Student: The target is a bacterial Maf-like protein.

Target sequence: MKITVGGSMTFAREQIEIKKELEKAGHKVLITDDIESFAKDEAIKQSFEEELKLCLECDVIRSFFNKIAESDAYLVCNYEKNDIKGYLGASVLMEIGLAYYLKKKIYLFSEVDKEQKYALEIAVIAPVVIDGNLNKII

Starting binder sequence: EVELAESNPEHGFYRLRVPEDGDALVILATIRESKRPENADRYPVLVRVRDRRTDKTAAVSFYVPKSLSEAEIVAELEAEARAVVAKVRAQ

Here is the predicted structure of the unmutated complex.
Amino acid sequence: MKITVGGSMTFAREQIEIKKELEKAGHKVLITDDIESFAKDEAIKQSFEEELKLCLECDVIRSFFNKIAESDAYLVCNYEKNDIKGYLGASVLMEIGLAYYLKKKIYLFSEVDKEQKYALEIAVIAPVVIDGNLNKII
Amino acid sequence: EVELAESNPEHGFYRLRVPEDGDALVILATIRESKRPENADRYPVLVRVRDRRTDKTAAVSFYVPKSLSEAEIVAELEAEARAVVAKVRAQ
Repeated sequence: MKITVGGSMTFAREQIEIKKELEKAGHKVLITDDIESFAKDEAIKQSFEEELKLCLECDVIRSFFNKIAESDAYLVCNYEKNDIKGYLGASVLMEIGLAYYLKKKIYLFSEVDKEQKYALEIAVIAPVVIDGNLNKII
Repeated sequence: EVELAESNPEHGFYRLRVPEDGDALVILATIRESKRPENADRYPVLVRVRDRRTDKTAAVSFYVPKSLSEAEIVAELEAEARAVVAKVRAQ
């Protein structure tokens, strides 16, 4: 199966490890291009202006949308962040929405916190929560 | 002096270092593929620096011609990283 792996760059190291495990199980895995930089230093940051220039130059949002579109499934590596269990950021919410519209299989690593503003929309989309069990990705 | 420490050119990933600063100075460069047709002959590059001692950061973006050899690209990364390191130190 072809699987796009995403999530917050806070979890870049986890995404790399999950990619390796999924490939070992015979899947083809797509992941963000800049994953290694954030895996080296989670706190490595750039100004909004520099990030915007790169995103526009490389069409970063559409490039990731295209990875989802060519995949069978989208796996979100979501964990606790800022005291929020199963944290989902703005870019990931857009990606989940796209995957849902395209009728892709959607997997979350962890259950979403029901107190979040987006909890209803995620419940309607009904992604498969794997709770760390990669064998549930079928 | 800035030198290449680690790279994965297939992924456009480069880590540089200033030996005197060891792990305290984080220097990461990424080389991407432009989606703009007018930039088909050159790579967009981003160099980011963080000083772990002060938590100060700086970055620069620029282009390198695709015609450059790997050694020439690394030389460009080292030159630009020196400038960005100076910016971080001046903060």

All structures and binding outcomes here are computed predictions, not measurements. Does Pro44Val in the binder make its association with the target less stable?

Tutor: No, the predicted association becomes more stable. Binder position 44, on strand 4, rests against target Glu57 with either side chain, so the contacts don't explain the gain. Valine generally suits a strand better than proline, which may be the reason. This design becomes the reference, the best so far, on which further substitutions are made.

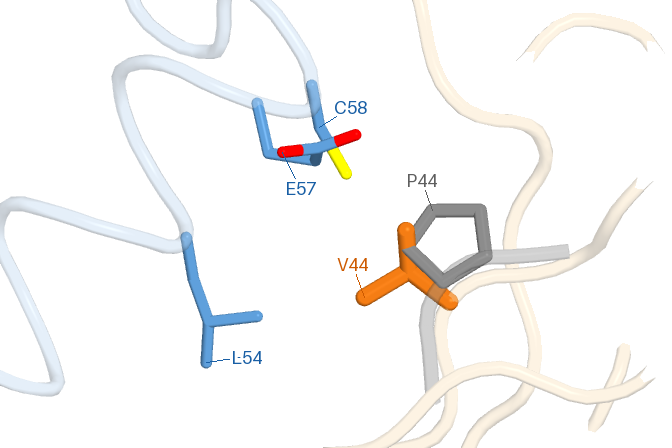
Pro44Val near target Leu54, Glu57 and Cys58, with the old side chain gray, the new one orange and target residues blue. These views use one predicted model apiece and draw its polar contacts as dashes; the description keeps to bonds found in a majority of the models.

Student: If we make Glu6Trp + Val60Leu, do we lose affinity?

Tutor: Yes, predicted affinity falls sharply, and no reliable bound arrangement emerges. Binder Glu6, on strand 1, forms a salt bridge with target Lys40 that tryptophan cannot make, while binder Val60, on strand 5, only grazes target Glu50. Losing the charge pair is a plausible cause, but either substitution could be responsible.

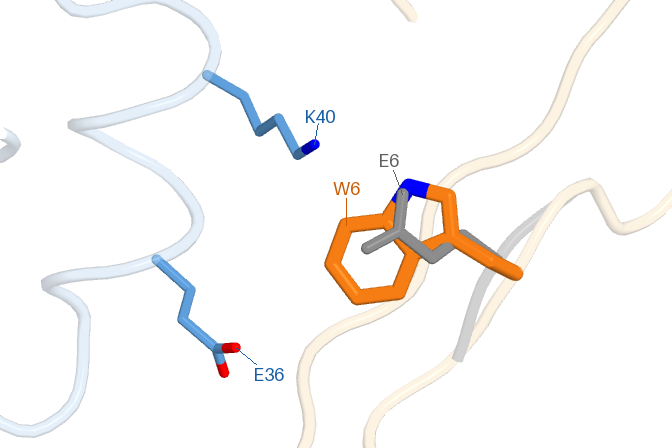
Glu6Trp laid onto the reference pose, near target Glu36 and Lys40.

Student: Does the binder bind better with Phe13Leu + Leu28Val?

Tutor: No, it is predicted to bind far worse. On binder strand 2, Leu13 keeps phenylalanine's contacts with target Glu36 and Ser37 but misses Lys40. On strand 3, Val28 touches target Asp41 instead of Ser37, Lys40 and Ile44. Hydrogen bonds to target Glu36 also disappear. The smaller side chains probably leave this patch underfilled, though their effects can't be separated.

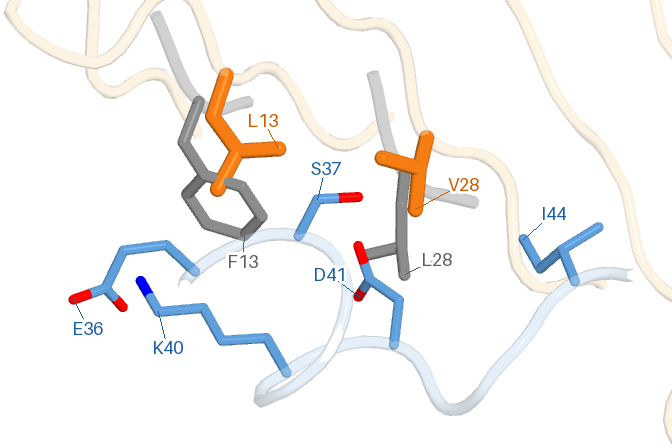
Phe13Leu + Leu28Val with target Glu36, Ser37, Lys40, Asp41 and Ile44.

Student: Would a Ser61Val variant lose its grip on the target?

Tutor: Yes, its modelled grip loosens. Binder Ser61, on strand 5, hydrogen-bonds to Glu50 and Lys53 in a target helix. Valine lies against the same residues without those bonds, and in this design the packing apparently doesn't make up for them.

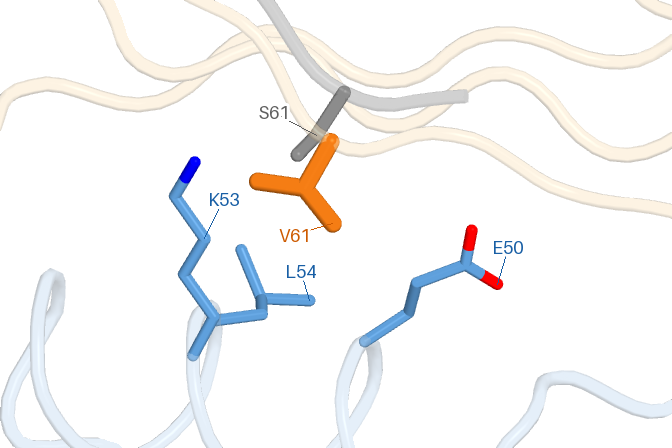
Ser61Val beside target Glu50, Lys53 and Leu54.

Student: Does Arg36Lys make the association less stable?

Tutor: No, computed stability is about the same. This binder loop residue leans on target Glu57 either way, and both side chains are long and positive, which may explain the tolerance. Binder Ser61 loses some hydrogen bonding at no evident cost. The reference keeps Arg36.

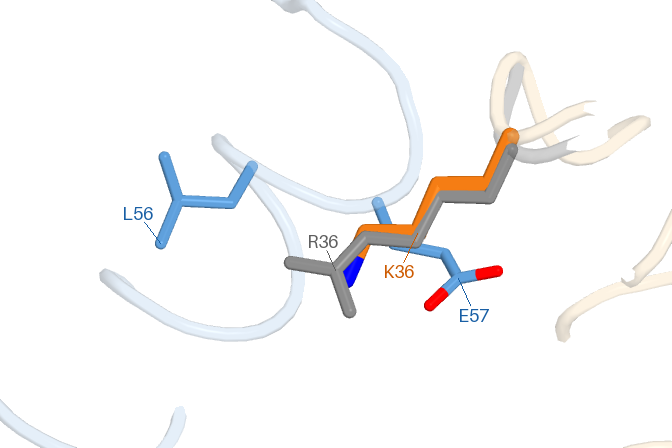
Arg36Lys beside target Leu56 and Glu57.

Student: Do we lose affinity with Asn8Asp + Arg36Lys?

Tutor: No, predicted affinity is kept. Binder position 8, on strand 1, trades a hydrogen bond to target Glu36 for a salt bridge with target Lys40, while binder Lys36 stays against target Glu57. Other contacts with target Glu36 fade, but binder Arg15 pairs with target Glu42. The gains and losses seem to cancel, and the reference stands.

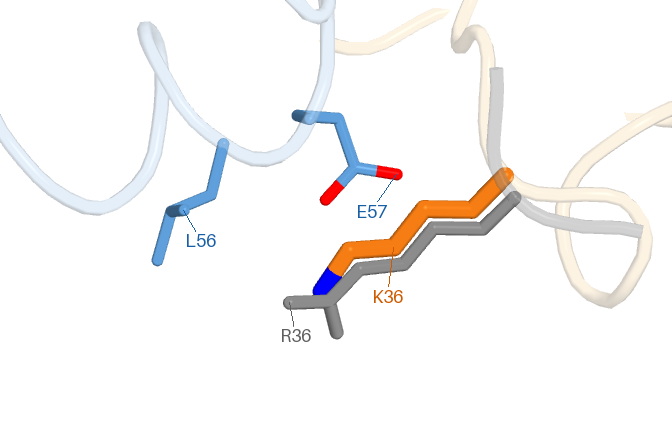
The Arg36Lys part of the pair, with target Leu56 and Glu57.

Student: Is binding better with Phe13Tyr?

Tutor: No, it is predicted to be worse. The binder's ring still covers target Ser37 and Lys40 but leaves Glu36, which also loses its hydrogen bonds from binder Asn8 and His11. The added hydroxyl may shift how this edge of the sheet sits, and new contacts with target Asp41 and Ile44 don't appear to compensate.

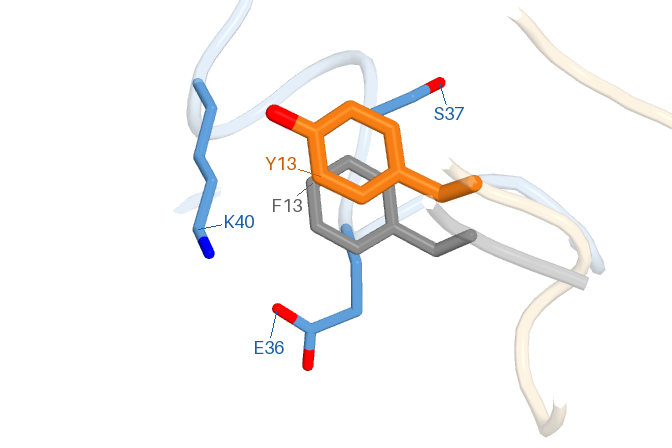
Phe13Tyr with target Glu36, Ser37 and Lys40.

Student: Would Leu28Ile loosen the binder's grip?

Tutor: Yes, a looser grip is expected. Binder Leu28 spans target Ser37, Lys40 and Ile44, whereas isoleucine reaches only Ile44. The salt bridge from binder Arg50 to target Asp41 goes too. Isoleucine, like the earlier valine, branches next to the backbone, so shape seems to matter here as well as hydrophobicity.

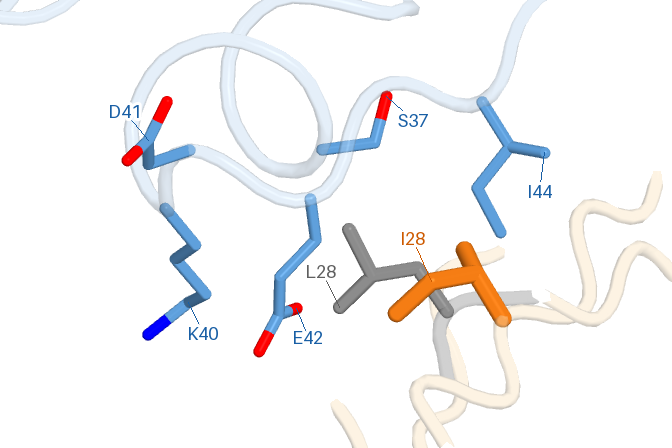
Leu28Ile among target Ser37, Lys40, Asp41 and Ile44.

Student: Does Ser34Tyr make the association less stable?

Tutor: Yes, much less stable in the prediction, which cannot place the binder with any certainty. Ser34, in a binder loop, sits against target Glu57 and hydrogen-bonds to it. Tyrosine also has a hydroxyl, but at the end of a large ring that probably cannot fit the same space.

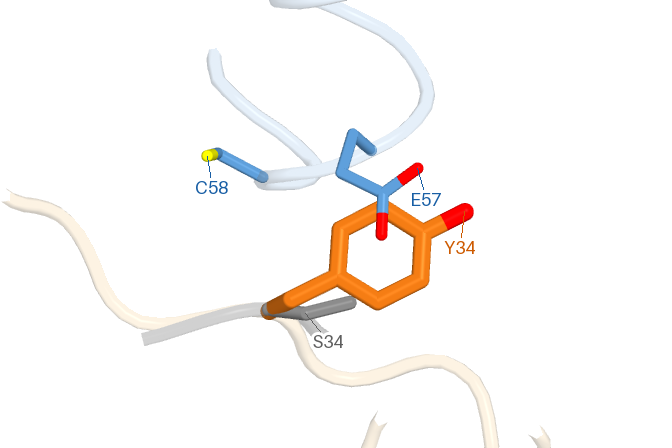
Ser34Tyr superimposed on the reference pose, near target Glu57 and Cys58.

Student: If we make Arg48Ala, does affinity drop?

Tutor: Yes, computed affinity drops steeply, with no dependable model of the complex. From strand 4, binder Arg48 hydrogen-bonds to target Ser37 and lies against target Ile44. Alanine has neither the reach nor the polar tip, so it presumably gives up both roles.

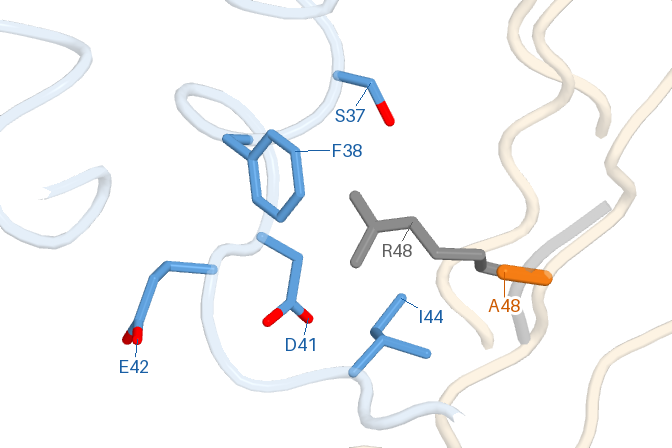
Arg48Ala laid onto the reference pose, with target Ser37, Asp41 and Ile44.

Student: Does the binder bind better with Arg50Leu?

Tutor: No, modelled binding is worse. Binder Arg50, also on strand 4, touches Asp41, Ala43 and Ile44 in a target loop and forms a salt bridge with that aspartate. Leucine retains only the Ile44 contact, suggesting that this loop needs a polar partner as well as packing.

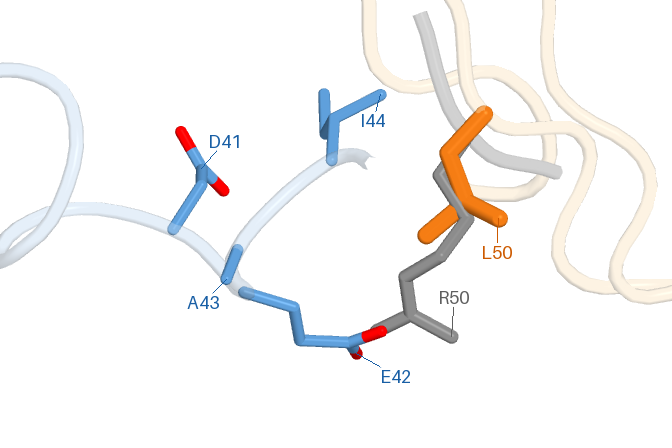
Arg50Leu beside target Asp41, Ala43 and Ile44.

Student: Would an Ala58Asp variant lose its grip?

Tutor: Yes, its predicted grip is far weaker, and its position on the target becomes uncertain. Binder Ala58, on strand 5, has no consistent target contact, so contacts don't explain this. Aspartate is a poor strand former and might disturb the binder's own fold.

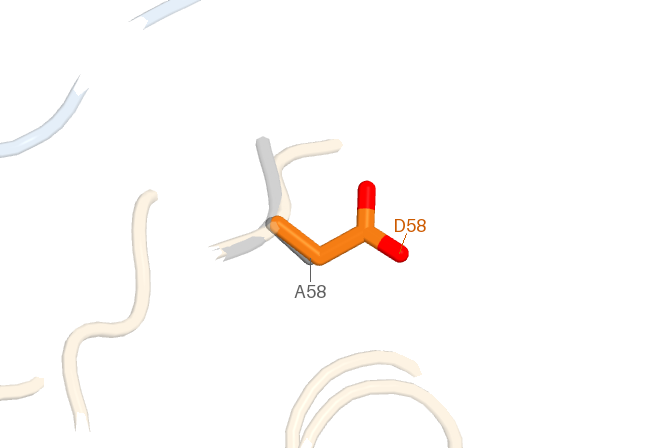
Ala58Asp laid onto the reference pose, with no target residue close enough to draw.

Student: Does Arg50Gln + Ser61Val make the association less stable?

Tutor: No, the computed association becomes more stable. Binder Gln50 gives up the salt bridge to target Asp41, but stays on Ile44 and hydrogen-bonds to the backbone of target Lys45. Binder Val61 again replaces hydrogen bonds with packing against target Glu50 and Lys53. Elsewhere, binder Arg15 engages target Glu42 and the Lys40 backbone, and binder Val44 reaches target Leu54, while contacts with target Glu36 recede.

Since Ser61Val alone is unfavorable, Gln50 evidently helps when Val61 is present, though its effect alone is unknown. Both join Val44 in the new reference.

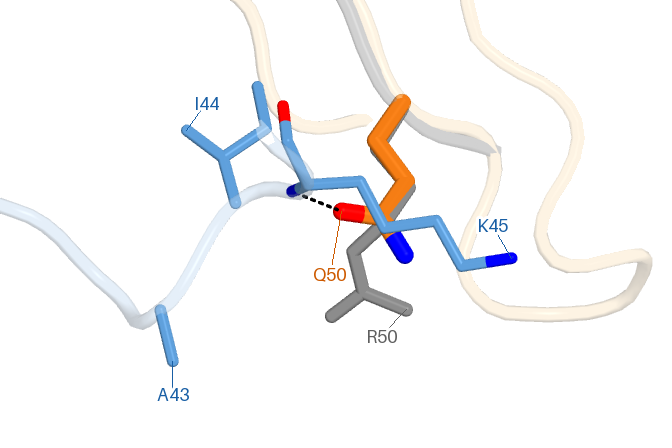
Arg50Gln with target Ala43, Ile44 and Lys45, the old binder laid onto the new pose.

Student: If we make Thr57Ser, do we lose affinity?

Tutor: No, modelled affinity holds about level. Either side chain at binder position 57, on strand 5, touches target Lys45, so threonine's methyl group seems dispensable. Binder Val61 gains a backbone hydrogen bond to target Glu50 without clear benefit, and the reference keeps Thr57.

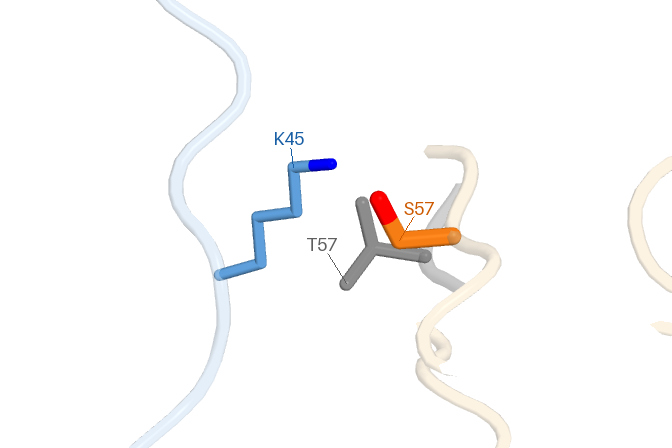
Thr57Ser beside target Lys45.

Student: Is the target bound better with Val44Ser?

Tutor: No, predicted binding is far worse, and no convincing complex emerges. Binder Val44 now nestles against target Leu54 and Glu57. Serine is smaller, polar and less inclined to form strands, so it probably sacrifices both hydrophobic contact and support for the sheet.

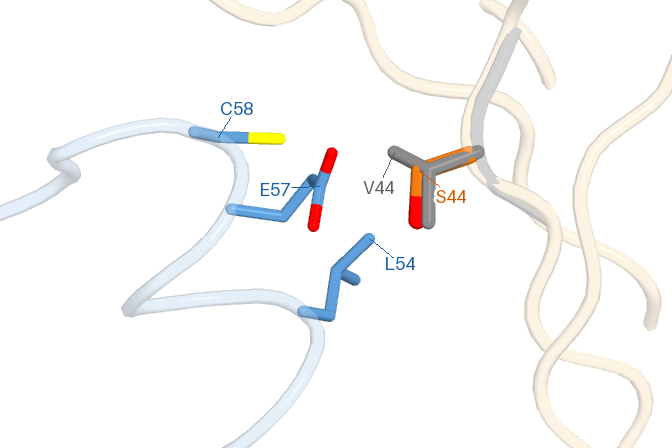
Val44Ser superimposed on the reference pose, near target Leu54, Glu57 and Cys58.

Student: Would the binder lose grip with Arg36Lys + Val61Ser?

Tutor: Yes, its computed grip loosens greatly. Binder Lys36 preserves arginine's salt bridge with target Glu57, and Ser61 swaps packing for hydrogen bonds to target Glu50 and Lys53. However, binder Gln50 loses its bond to the target backbone, and binder Arg15 and Arg48 lose salt bridges. The earlier tolerance of Arg36Lys points toward position 61, perhaps because Gln50 and Val61 work together, but this pair doesn't prove it.

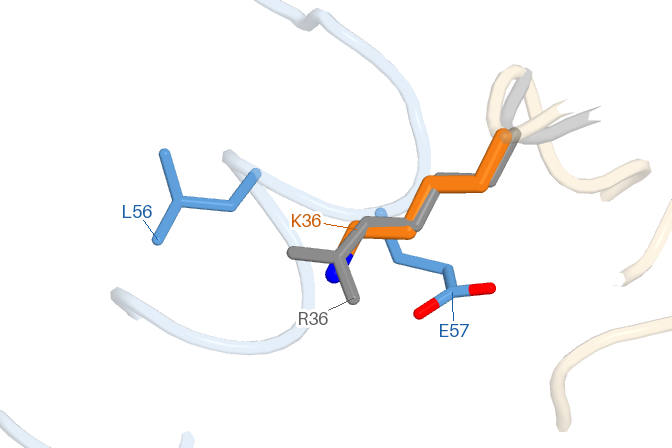
The Arg36Lys substitution in this pair, near target Leu56 and Glu57.

Student: Does Glu33Asp + Asn39His make the association less stable?

Tutor: Yes, predicted stability declines. Both are binder loop positions. Residue 33 only brushes target Cys58 before and after, while His39 keeps asparagine's hydrogen bond to target Glu57 and adds some packing. The contacts don't account for the decline, and neither substitution can be singled out.

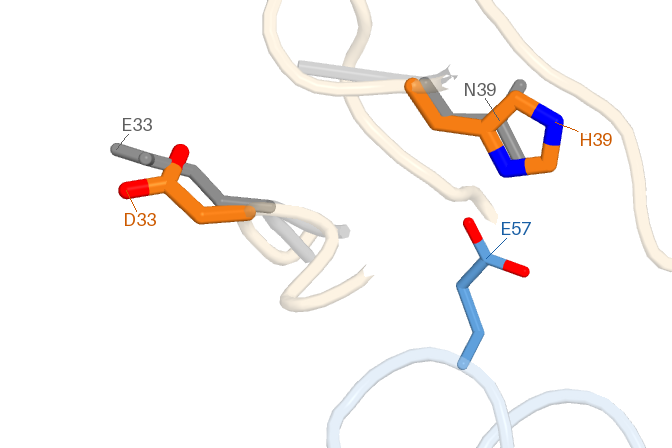
Glu33Asp + Asn39His with target Glu57.

Student: Do we lose affinity if we make Lys35Arg?

Tutor: Yes, expected affinity falls a long way, and the binder has no well-defined placement. In its loop, binder Lys35 makes a backbone-to-backbone hydrogen bond with target Glu57 and lies along target Cys58 and Asp59. Arginine keeps the charge, so its broader tip may be what disrupts the fit.

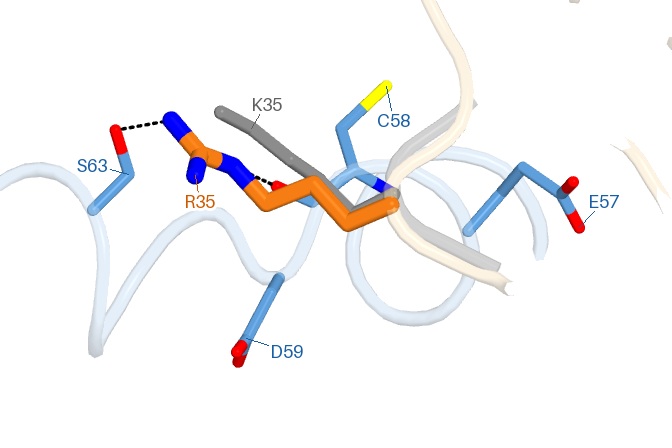
Lys35Arg laid onto the reference pose, with target Glu57, Cys58 and Asp59.

Student: Does the binder bind better with Asn8Leu?

Tutor: Yes, it is predicted to bind far better. In the current reference, binder Asn8 no longer hydrogen-bonds to target Glu36 and only skims target Lys40. Leucine settles against that lysine, plausibly along the hydrocarbon part of its side chain, and may also suit strand 1 better. This design becomes the reference.

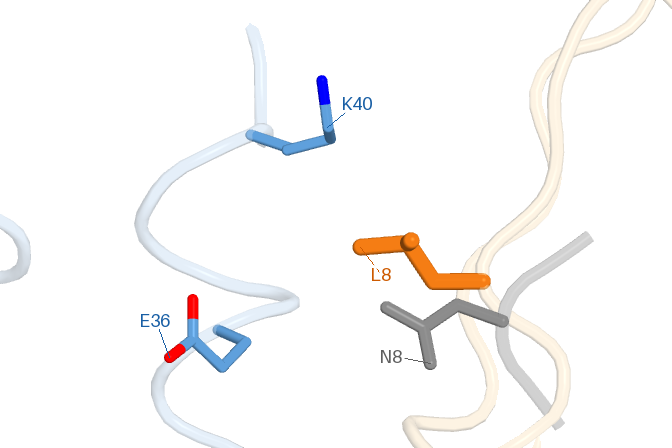
Asn8Leu beside target Glu36 and Lys40.

Student: Which design is best overall?

Tutor: The one carrying Asn8Leu + Pro44Val + Arg50Gln + Ser61Val. Its predicted binding is far better than the starting binder's, and its interface is modelled with confidence.

Final binder sequence: EVELAESLPEHGFYRLRVPEDGDALVILATIRESKRPENADRYVVLVRVQDRRTDKTAAVVFYVPKSLSEAEIVAELEAEARAVVAKVRAQ

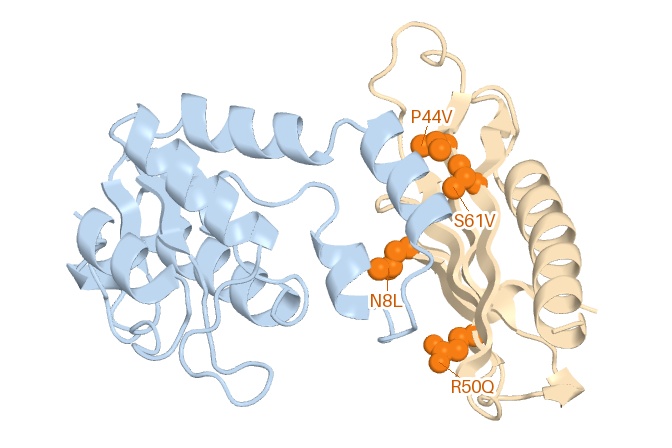
The whole final complex, with the target pale blue, the binder pale orange and the side chains that differ from the start as orange spheres.

Student: What does this target want from a binder?

Tutor: The predictions favor a sheet that combines closely fitted hydrophobic side chains with well-placed polar ones. Around target Ser37, Lys40 and Ile44, they favor leucine at binder positions 8 and 28 and phenylalanine at 13, with binder Glu6 available to pair with the lysine's charge.

Along the target loop from Asp41 to Lys45, they favor long polar side chains. Binder Arg15 and Arg48 supply salt bridges, and Gln50 bonds to the target backbone. That glutamine is favored together with binder Val61, which lies against target Glu50 and Lys53.

Around target Leu54 and Glu57, they favor valine at binder position 44, alongside hydrogen bonds to the glutamate from binder Ser34, Asn39, Tyr63 and the Lys35 backbone. There is some latitude for lysine at binder position 36 and serine at 57.

In the binder, the predictions argue against a bulky ring at 34, arginine at 35, serine at 44, truncation at 48, a purely hydrophobic side chain at 50 and aspartate at 58. Even conservative substitutions such as Phe13Tyr and Leu28Ile weaken modelled binding, so matching a residue's chemical class is not enough where its shape has to fit.